Engineer: The target is the dinitrogenase iron-molybdenum cofactor protein from Peptococcaceae.

Target sequence: MIRVAFCSQNGQYVDAHFASCPHLFVYEIGVRGARPLEKISFSEAEQGEEDRVARRLQALRGCSFLYCRQIGGPAAARLVQSGIYPLKAEAETTIAAASNRLEKLLQTNPPPWLKKQMFRKPIPEQSDVKGGSAHG

Starting minibinder: MRVRVISEISFNGVTHREIDEVEDELEDLKQGSRDLIEFVVEPQSKADGTHEVKYYWDDENQQFVFVVTFNFYSGDVQTVSVAVKRLPDN

Computed backbone of the complex, before any changes:
């Protein structure tokens, strides 16, 4: 399973600009389908574009792709630096259609970096609570 | 076969690179490149740009290379590359 975030106003269309999207809809996508994982909402009390971008980037931890209607060049470069592939959707693209395209990619021969993410073992829970973190 | 795979994603020269050693077949990796074009790259072209695809043998480094270059209408450039080198058996 990989994680994919969609910039959307209503959870049906990939229709929002990354820096100003009201919601990120996060899905888990795999060879057997896609399922909603989480909805992340952002307050309009955010002060500047840099703050808006920083908050949204932080919310994308663990995502393989970000799908949006539009994204600024500096924000896209920061996503790539973090290993997140930015994708722009054409008008009237639904989250369902975009998810299905990615599902089909995973069902065939995904690129090696995606294949690695699909089969990556879950990160263990934090060891300081249990005291067993050096355990290999 | 054992292969070294160097995967690189870039946007306007800002890059993210991963290096892996995996068991895979070159023909499966080539098919994966075609699938990436169909399901990811072509829809992006419909949205905001054009793309070019290259496959070649890099004789200096003894590796197969796949590169997609996506040119957004804004002038931004995004690339995805995969370089695959067969590792010797021991």
């Amino acid at each position: 399973m990989i994680r994919v975030a969609f910039c959307s106003q209503n959870g049906q269309y990939v229709d929002a600009h990354f820096a100003s999207c009201p919601h990120l809809f996060v899905y888990e996508i795999g060879v057997r389908g896609a399922r909603p994982l989480e909805k992340i909402s952002f307050s309009e009390a955010e002060q500047g574009e840099e703050d808006r971008v920083a908050r949204r980037l932080q919310a994308l931890r663990g995502c393989s792709f970000l799908y949006c209607r539009q994204i600024g060049g500096p924000a896209a470069a920061r996503l790539v630096q973090s290993g997140i592939y930015p994708l722009k959707a054409e008008a009237e693209t639904t989250i369902a259609a975009a998810s299905n395209r990615l599902e089909k990619l995973l069902q065939t021969n995904p690129p090696p970096w995606l294949k690695k993410q699909m089969f990556r073992k879950p990160i263990p829970e934090q060891s300081d609570v249990k005291g067993g973190s050096a355990h290999g | 076969m054992r292969v070294r795979v160097i995967s690189e994603i870039s946007f306007n020269g800002v890059t993210h690179r991963e290096i892996d050693e995996v068991e895979d077949e070159l023909e499966d990796l080539k098919q994966g490149s075609r699938d990436l074009i169909e399901f990811v790259v072509e829809p992006q072209s419909k949205a905001d740009g054009t793309h070019e695809v290259k496959y070649y043998w890099d004789d200096e480094n003894q590796q197969f290379v796949f590169v997609v270059t996506f040119n957004f209408y804004s002038g931004d450039v995004q690339t995805v590359s995969v370089a695959v080198k067969r590792l010797p058996d021991n």

Analyst: Every structure and binding effect here is computed rather than measured.

Engineer: The first round changes the binder by D28→N, L36→K and F72→M. Helix residue L36 rests on target L105 and P111, D28 grazes target N109, and F72 lies against target K88. Is affinity expected to increase?

Analyst: No; a large decrease is expected, and no reliable bound structure emerges. Putting a charged lysine against a nonpolar patch is a plausible cause, though the three changes can't be separated.

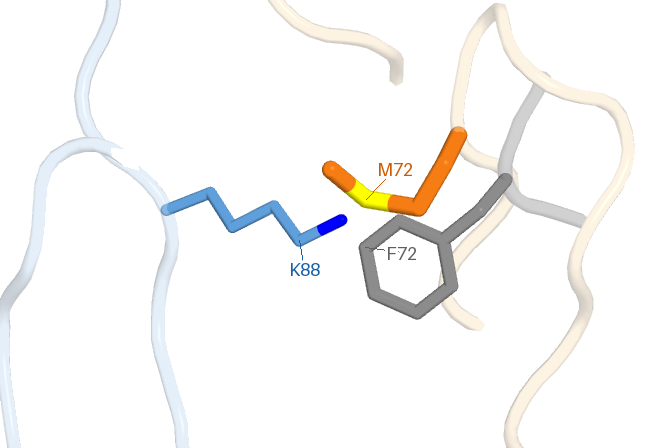
Binder F72→M, overlaid on the earlier pose beside target K88, with the old side chain gray, the new one orange and the target blue. Each close-up shows one of several predicted models, with close polar atoms joined by dashes; the text counts only contacts that most of the models share.

Engineer: Back on the starting design, give a verdict on F11→M, L29→F and Q44→S: tighter, looser or the same? F11, on the first strand, covers target G73, A76, A77 and V80; L29 meets target P112, and Q44 target L87.

Analyst: Much looser, by prediction. F29 keeps its contact and S44 hydrogen-bonds to the backbone of target K88, but M11 misses target G73. Contacts with target Y85 and W113 and a salt bridge to target K116 also go, so the damage may be spread out.

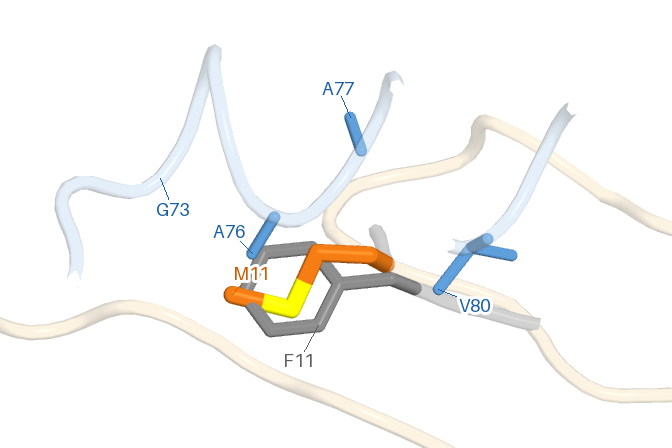
Binder F11→M with target G73, A76, A77 and V80.

Engineer: Are S10→D, H16→F and L36→Q bad news for binding? On the strands, S10 skims target V80 and H16 touches target G83, while L36 has its patch at target L105 and P111.

Analyst: Yes, very bad news in the prediction, which can't place the binder with confidence. L36 has again become polar, suggesting that its patch needs a hydrophobic partner, though the other changes may contribute.

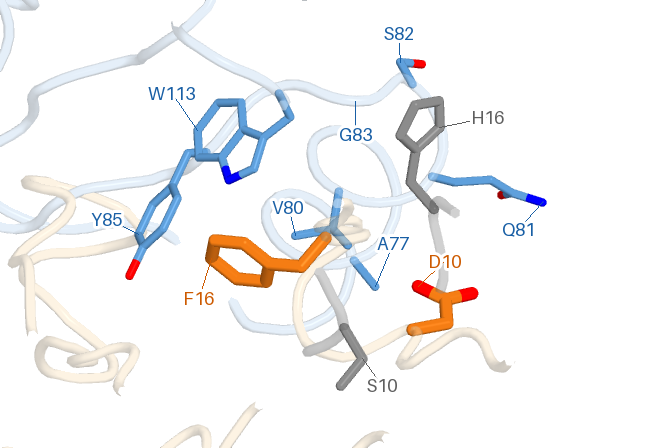
Binder H16→F and S10→D, overlaid on the earlier pose near target V80, Q81, G83 and W113.

Engineer: Sort E18→Q, L29→K and K46→R into one bin: stronger, weaker or no change. E18 forms a salt bridge with target K116, L29 sits on target P112, and loop residue K46 brushes target E90.

Analyst: A far weaker binder, as modelled. It docks differently, and none of the new residues holds a steady contact. Losing a charge pair and a nonpolar contact together may unseat that side of the interface.

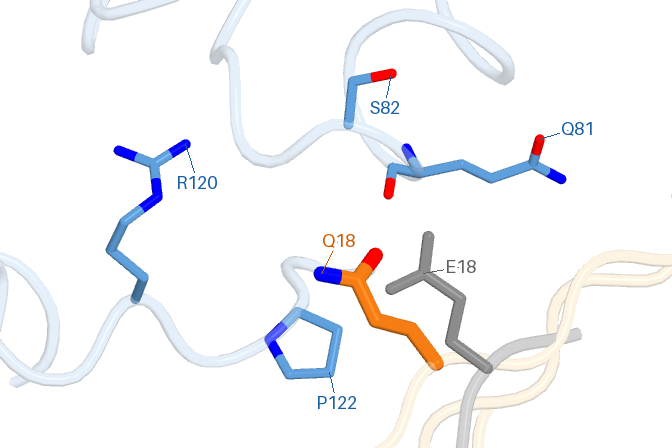
Binder E18→Q, with the earlier binder overlaid on the variant's pose, near target Q81, S82, R120 and P122.

Engineer: Is binding preserved with S7→N, D20→N and D28→K? S7 lies against target W113, D20 pairs with the charge of target K116, and D28 just reaches target N109.

Analyst: No, predicted binding is sharply reduced, with no trustworthy complex to inspect. Removing two negative charges near target K115 and K116 could weaken the electrostatic attraction.

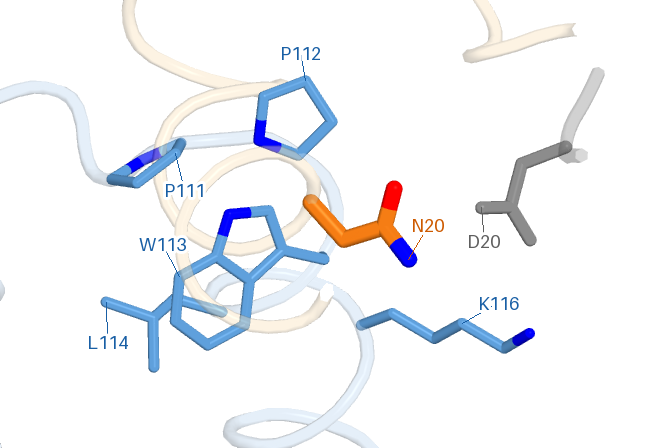
Binder D20→N, overlaid on the earlier pose near target P112, W113 and K116.

Engineer: Do Q44→R, F72→V and D76→E improve binding? Loop residue Q44 leans on target L87; on the strands, F72 meets target K88 and D76 grazes target G73.

Analyst: No, computed binding is far worse, and the placement is uncertain. Arginine may be repelled by target K88, and valine may be too short to cover that lysine's hydrocarbon stem.

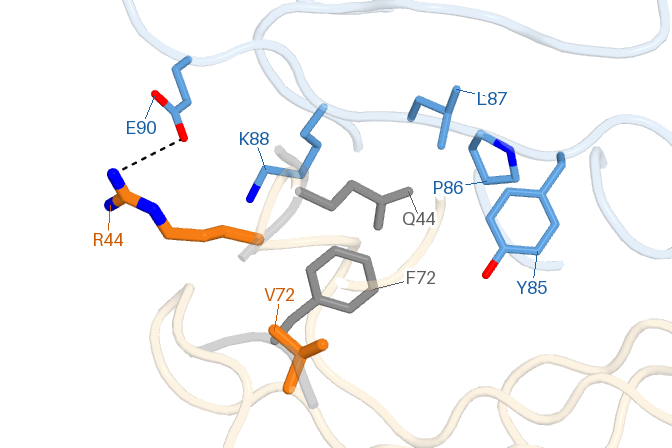
Binder Q44→R and F72→V with target Y85, L87, K88 and E90.

Engineer: V14, on the second strand, nestles against target A77 and Q81. Is V14→L alone expected to raise affinity?

Analyst: No; a steep drop is expected, with no dependable docking. This time one change is responsible. The fit against the target helix probably leaves too little room for a longer side chain.

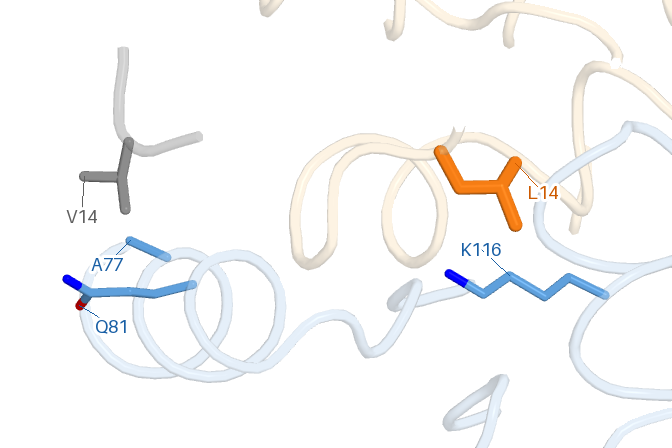
Binder V14→L, overlaid on the earlier pose near target A77 and Q81.

Engineer: Tighter, looser or the same for T15→V, D35→N and Q78→M? T15 skims target V80 and Q81, helix residue D35 hydrogen-bonds to target T108 and the N109 backbone, and Q78 rests on target Y85.

Analyst: Tighter, the prediction says, so this becomes the incumbent, the design that further changes build on. V15 has no steady contact, N35 keeps both hydrogen bonds, and M78 spans target Y85 and P86. Binder D28 and Q44 gain hydrogen bonds to target N109 and P86, respectively. Methionine plausibly suits those two rings better than polar glutamine, but its effect isn't isolated.

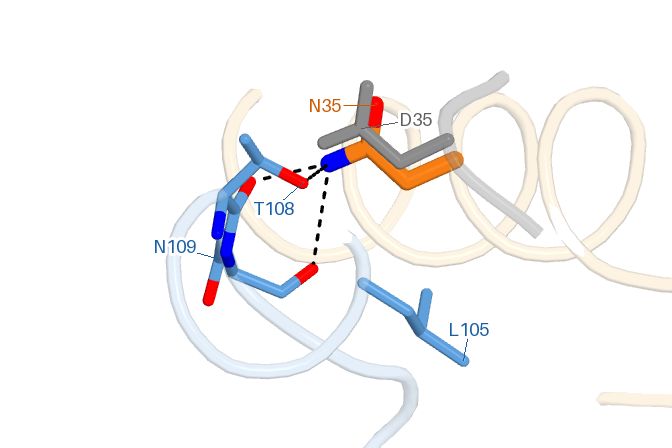
Binder D35→N with target L105, T108 and N109.

Engineer: On that incumbent, are V5→A, D28→S and Q31→N bad news? V5 touches target P112, the backbone of D28 bonds to target N109, and Q31 brushes the same asparagine.

Analyst: Yes, predicted binding falls a long way, and no convincing complex forms. Alanine may leave a gap over the proline, while serine and asparagine may make the binder's helix less stable.

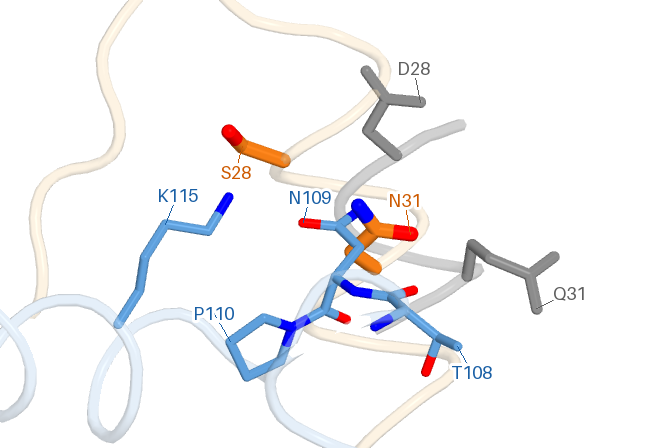
Binder D28→S and Q31→N, overlaid on the earlier pose near target T108, N109 and K115.

Engineer: Which bin takes D20→E, F39→L and D76→Y: stronger, weaker or unchanged? D20 has its salt bridge to target K116, helix residue F39 lies on target K104 and L105, and D76 hardly reaches target G73.

Analyst: Much weaker, as computed. E20 trades the salt bridge for contact with target P112 and a bond to the W113 backbone. L39 keeps both neighbors, and Y76 settles on target G73. The lost charge pair or aromatic ring may matter, but the contacts don't explain so large a fall.

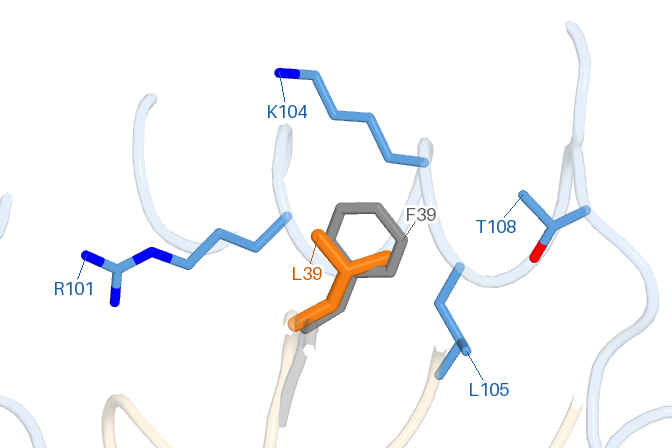
Binder F39→L with target R101, K104, L105 and T108.

Engineer: Helix residue V40 touches target Y85. Is binding preserved with V40→M?

Analyst: Preserved and improved, by prediction, so M40 joins the incumbent. It reaches both Y85 and L87 on the target's strand. The binder's second strand gains contacts with target P112 and W113, while its helix loses some with target R101, K104 and N109. The longer, flexible side chain likely fills nonpolar space that valine leaves open.

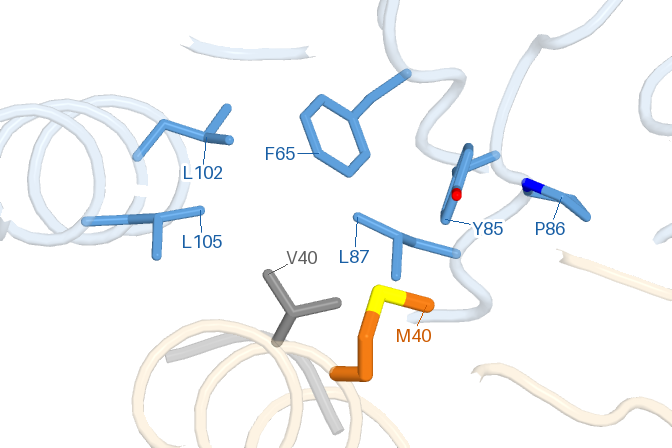
Binder V40→M with target F65, Y85, L87 and L105.

Engineer: Do L36→F, P43→S and F64→H improve binding? L36 now touches target P111, P43 meets target L87, and F64, on the fourth strand, has no steady target contact.

Analyst: Yes, modelled binding improves, and all three carry forward. F36 contacts target F65, Y85, L105, P111 and W113. S43 stays on target L87, and H64 makes no steady contact. Binder Q44 and S45 gain hydrogen bonds to the backbone of target K88. The ring seems to fill a hydrophobic pocket, and removing proline may let the adjoining loop settle; either could account for the gain.

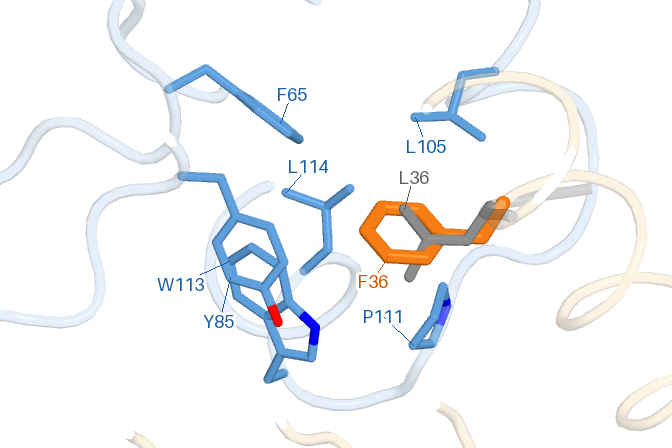
Binder L36→F with target F65, Y85, L105, P111 and W113.

Engineer: Should E18→Q, E42→A and Q44→E increase affinity? E18 now lies on target W113, E42 grazes target R101, and Q44 bonds to the backbone of target K88.

Analyst: No; essentially no change is expected, and the incumbent stays. Q18 keeps its contact, A42 touches target R101, and E44 keeps the backbone bond while leaning on target K88. The loop's added polar contacts bring no net gain. E18→Q was also in an earlier, much weaker variant, but here it has no salt bridge to lose, which may explain the tolerance.

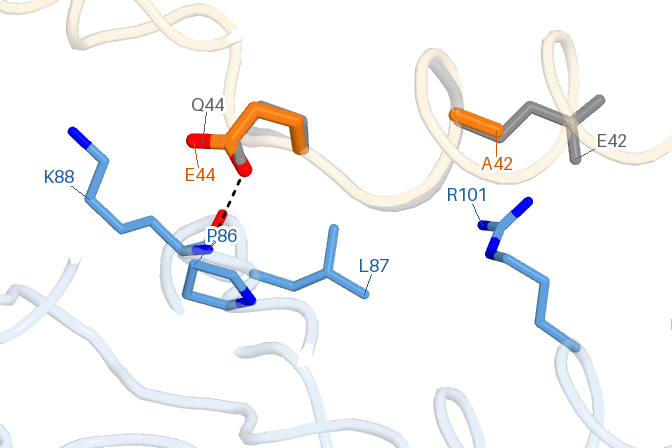
Binder Q44→E and E42→A with target L87, K88 and R101.

Engineer: What's the verdict on E18→K, D20→Y and D48→K? E18 touches target W113, D20 meets target P112 and pairs with target K116, and loop residue D48 bonds to target Q70 and rests on target K88.

Analyst: About the same in the prediction, so none is kept. K18 stays on the tryptophan, and Y20 covers target P112, W113 and K116. K48 bonds to the backbone of target R69, close to its like charge. Tyrosine's broader packing and new hydrogen bonds from binder H16 may offset the lost salt bridge.

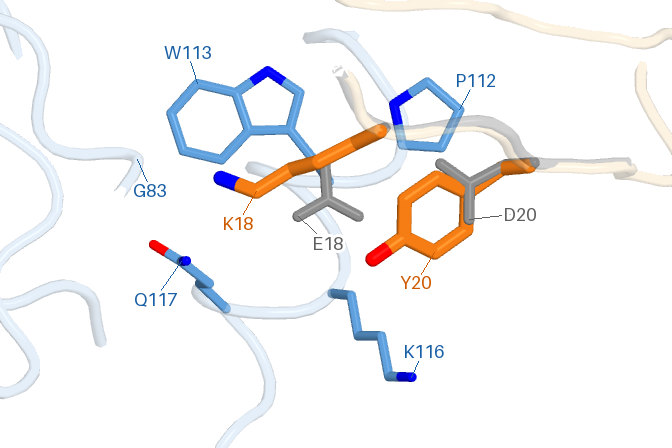
Binder D20→Y and E18→K with target P112, W113 and K116.

Engineer: The backbone of loop residue K46 hydrogen-bonds to target E90. Is K46→R bad news?

Analyst: No, it's predicted to be neither good nor bad, and the incumbent stands. R46 only skims target E90. The charge is conserved, and that hydrogen bond apparently contributes little.

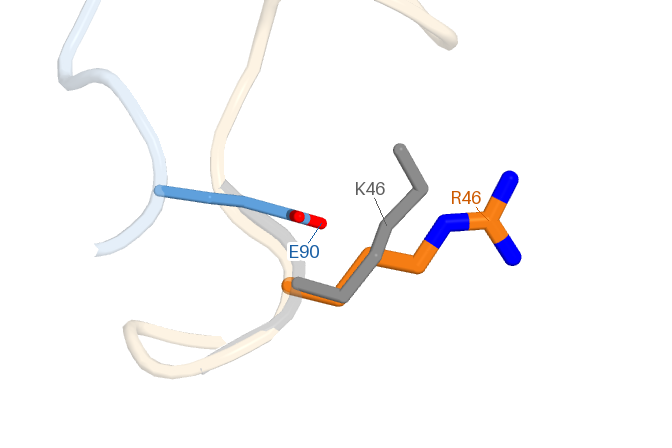
Binder K46→R with target E90.

Engineer: Sort V5→I, S7→A and F11→L as stronger, weaker or unchanged. Along the first strand, V5 meets target P112, S7 target W113, and F11 target G73, A76, A77 and V80.

Analyst: Essentially unchanged, as computed, so they aren't adopted. I5 and A7 keep their partners, L11 loses only target V80, and binder K46 loses its bond to target E90. These nonpolar replacements probably cover enough of the same surface.

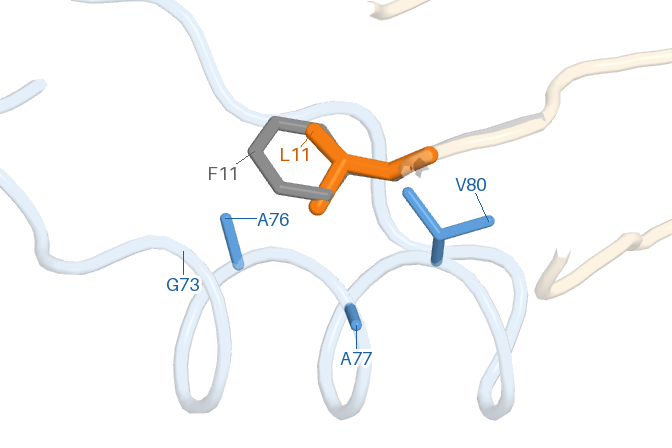
Binder F11→L with target G73, A76, A77 and V80.

Engineer: S45 shares a backbone-to-backbone hydrogen bond with target K88 and touches target E90. Is binding preserved with S45→T?

Analyst: Yes, predicted binding is essentially preserved, and the incumbent remains. T45 keeps both interactions and adds packing against target K88, which also gains a salt bridge with binder D48. A main-chain bond presumably works equally well with either small side chain.

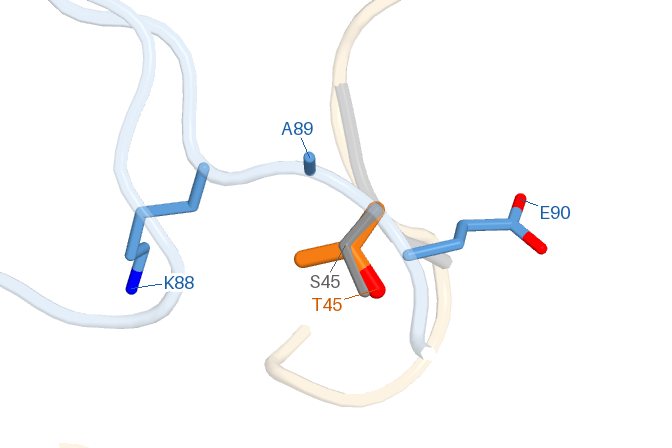
Binder S45→T with target K88, A89 and E90.

Engineer: Which design is best overall?

Analyst: The incumbent carrying T15→V, D35→N, L36→F, V40→M, P43→S, F64→H and Q78→M. It is predicted to bind far better than the start, with a confidently modelled interface.

Final sequence: MRVRVISEISFNGVVHREIDEVEDELEDLKQGSRNFIEFMVESQSKADGTHEVKYYWDDENQQHVFVVTFNFYSGDVMTVSVAVKRLPDN

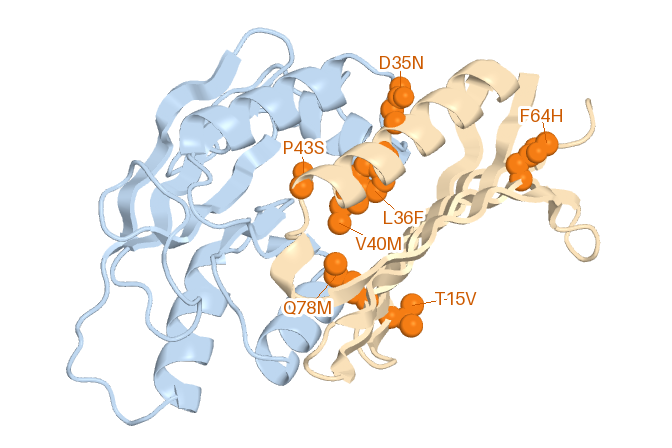
The whole final complex, with the target pale blue, the binder pale orange and side chains that differ from the start as orange spheres.

Engineer: What does this target want from a binder?

Analyst: The predictions favor large hydrophobic side chains on the binder's helix: F36, F39 and M40, covering target F65, Y85, L87, L105 and W113. Only the benefit of M40 is shown in isolation. Around that core, they favor methionine at binder position 78 against target P86, and a loop whose positions 44 and 45 hydrogen-bond to the backbone of target K88.

On the binder's strands, they favor a compact valine at 14, with valine or isoleucine at 5, a small residue at 7, and phenylalanine or leucine at 11. Position 20 can pair aspartate with target K116 or, in one combination, pack a tyrosine there.

They argue against leucine at binder position 14. Less certainly, because these changes come in groups, they also disfavor polar or charged residues at 36, smaller ones at 5 or 39, and replacing L29 or F72. Extra contacts at the rim don't reliably strengthen predicted binding.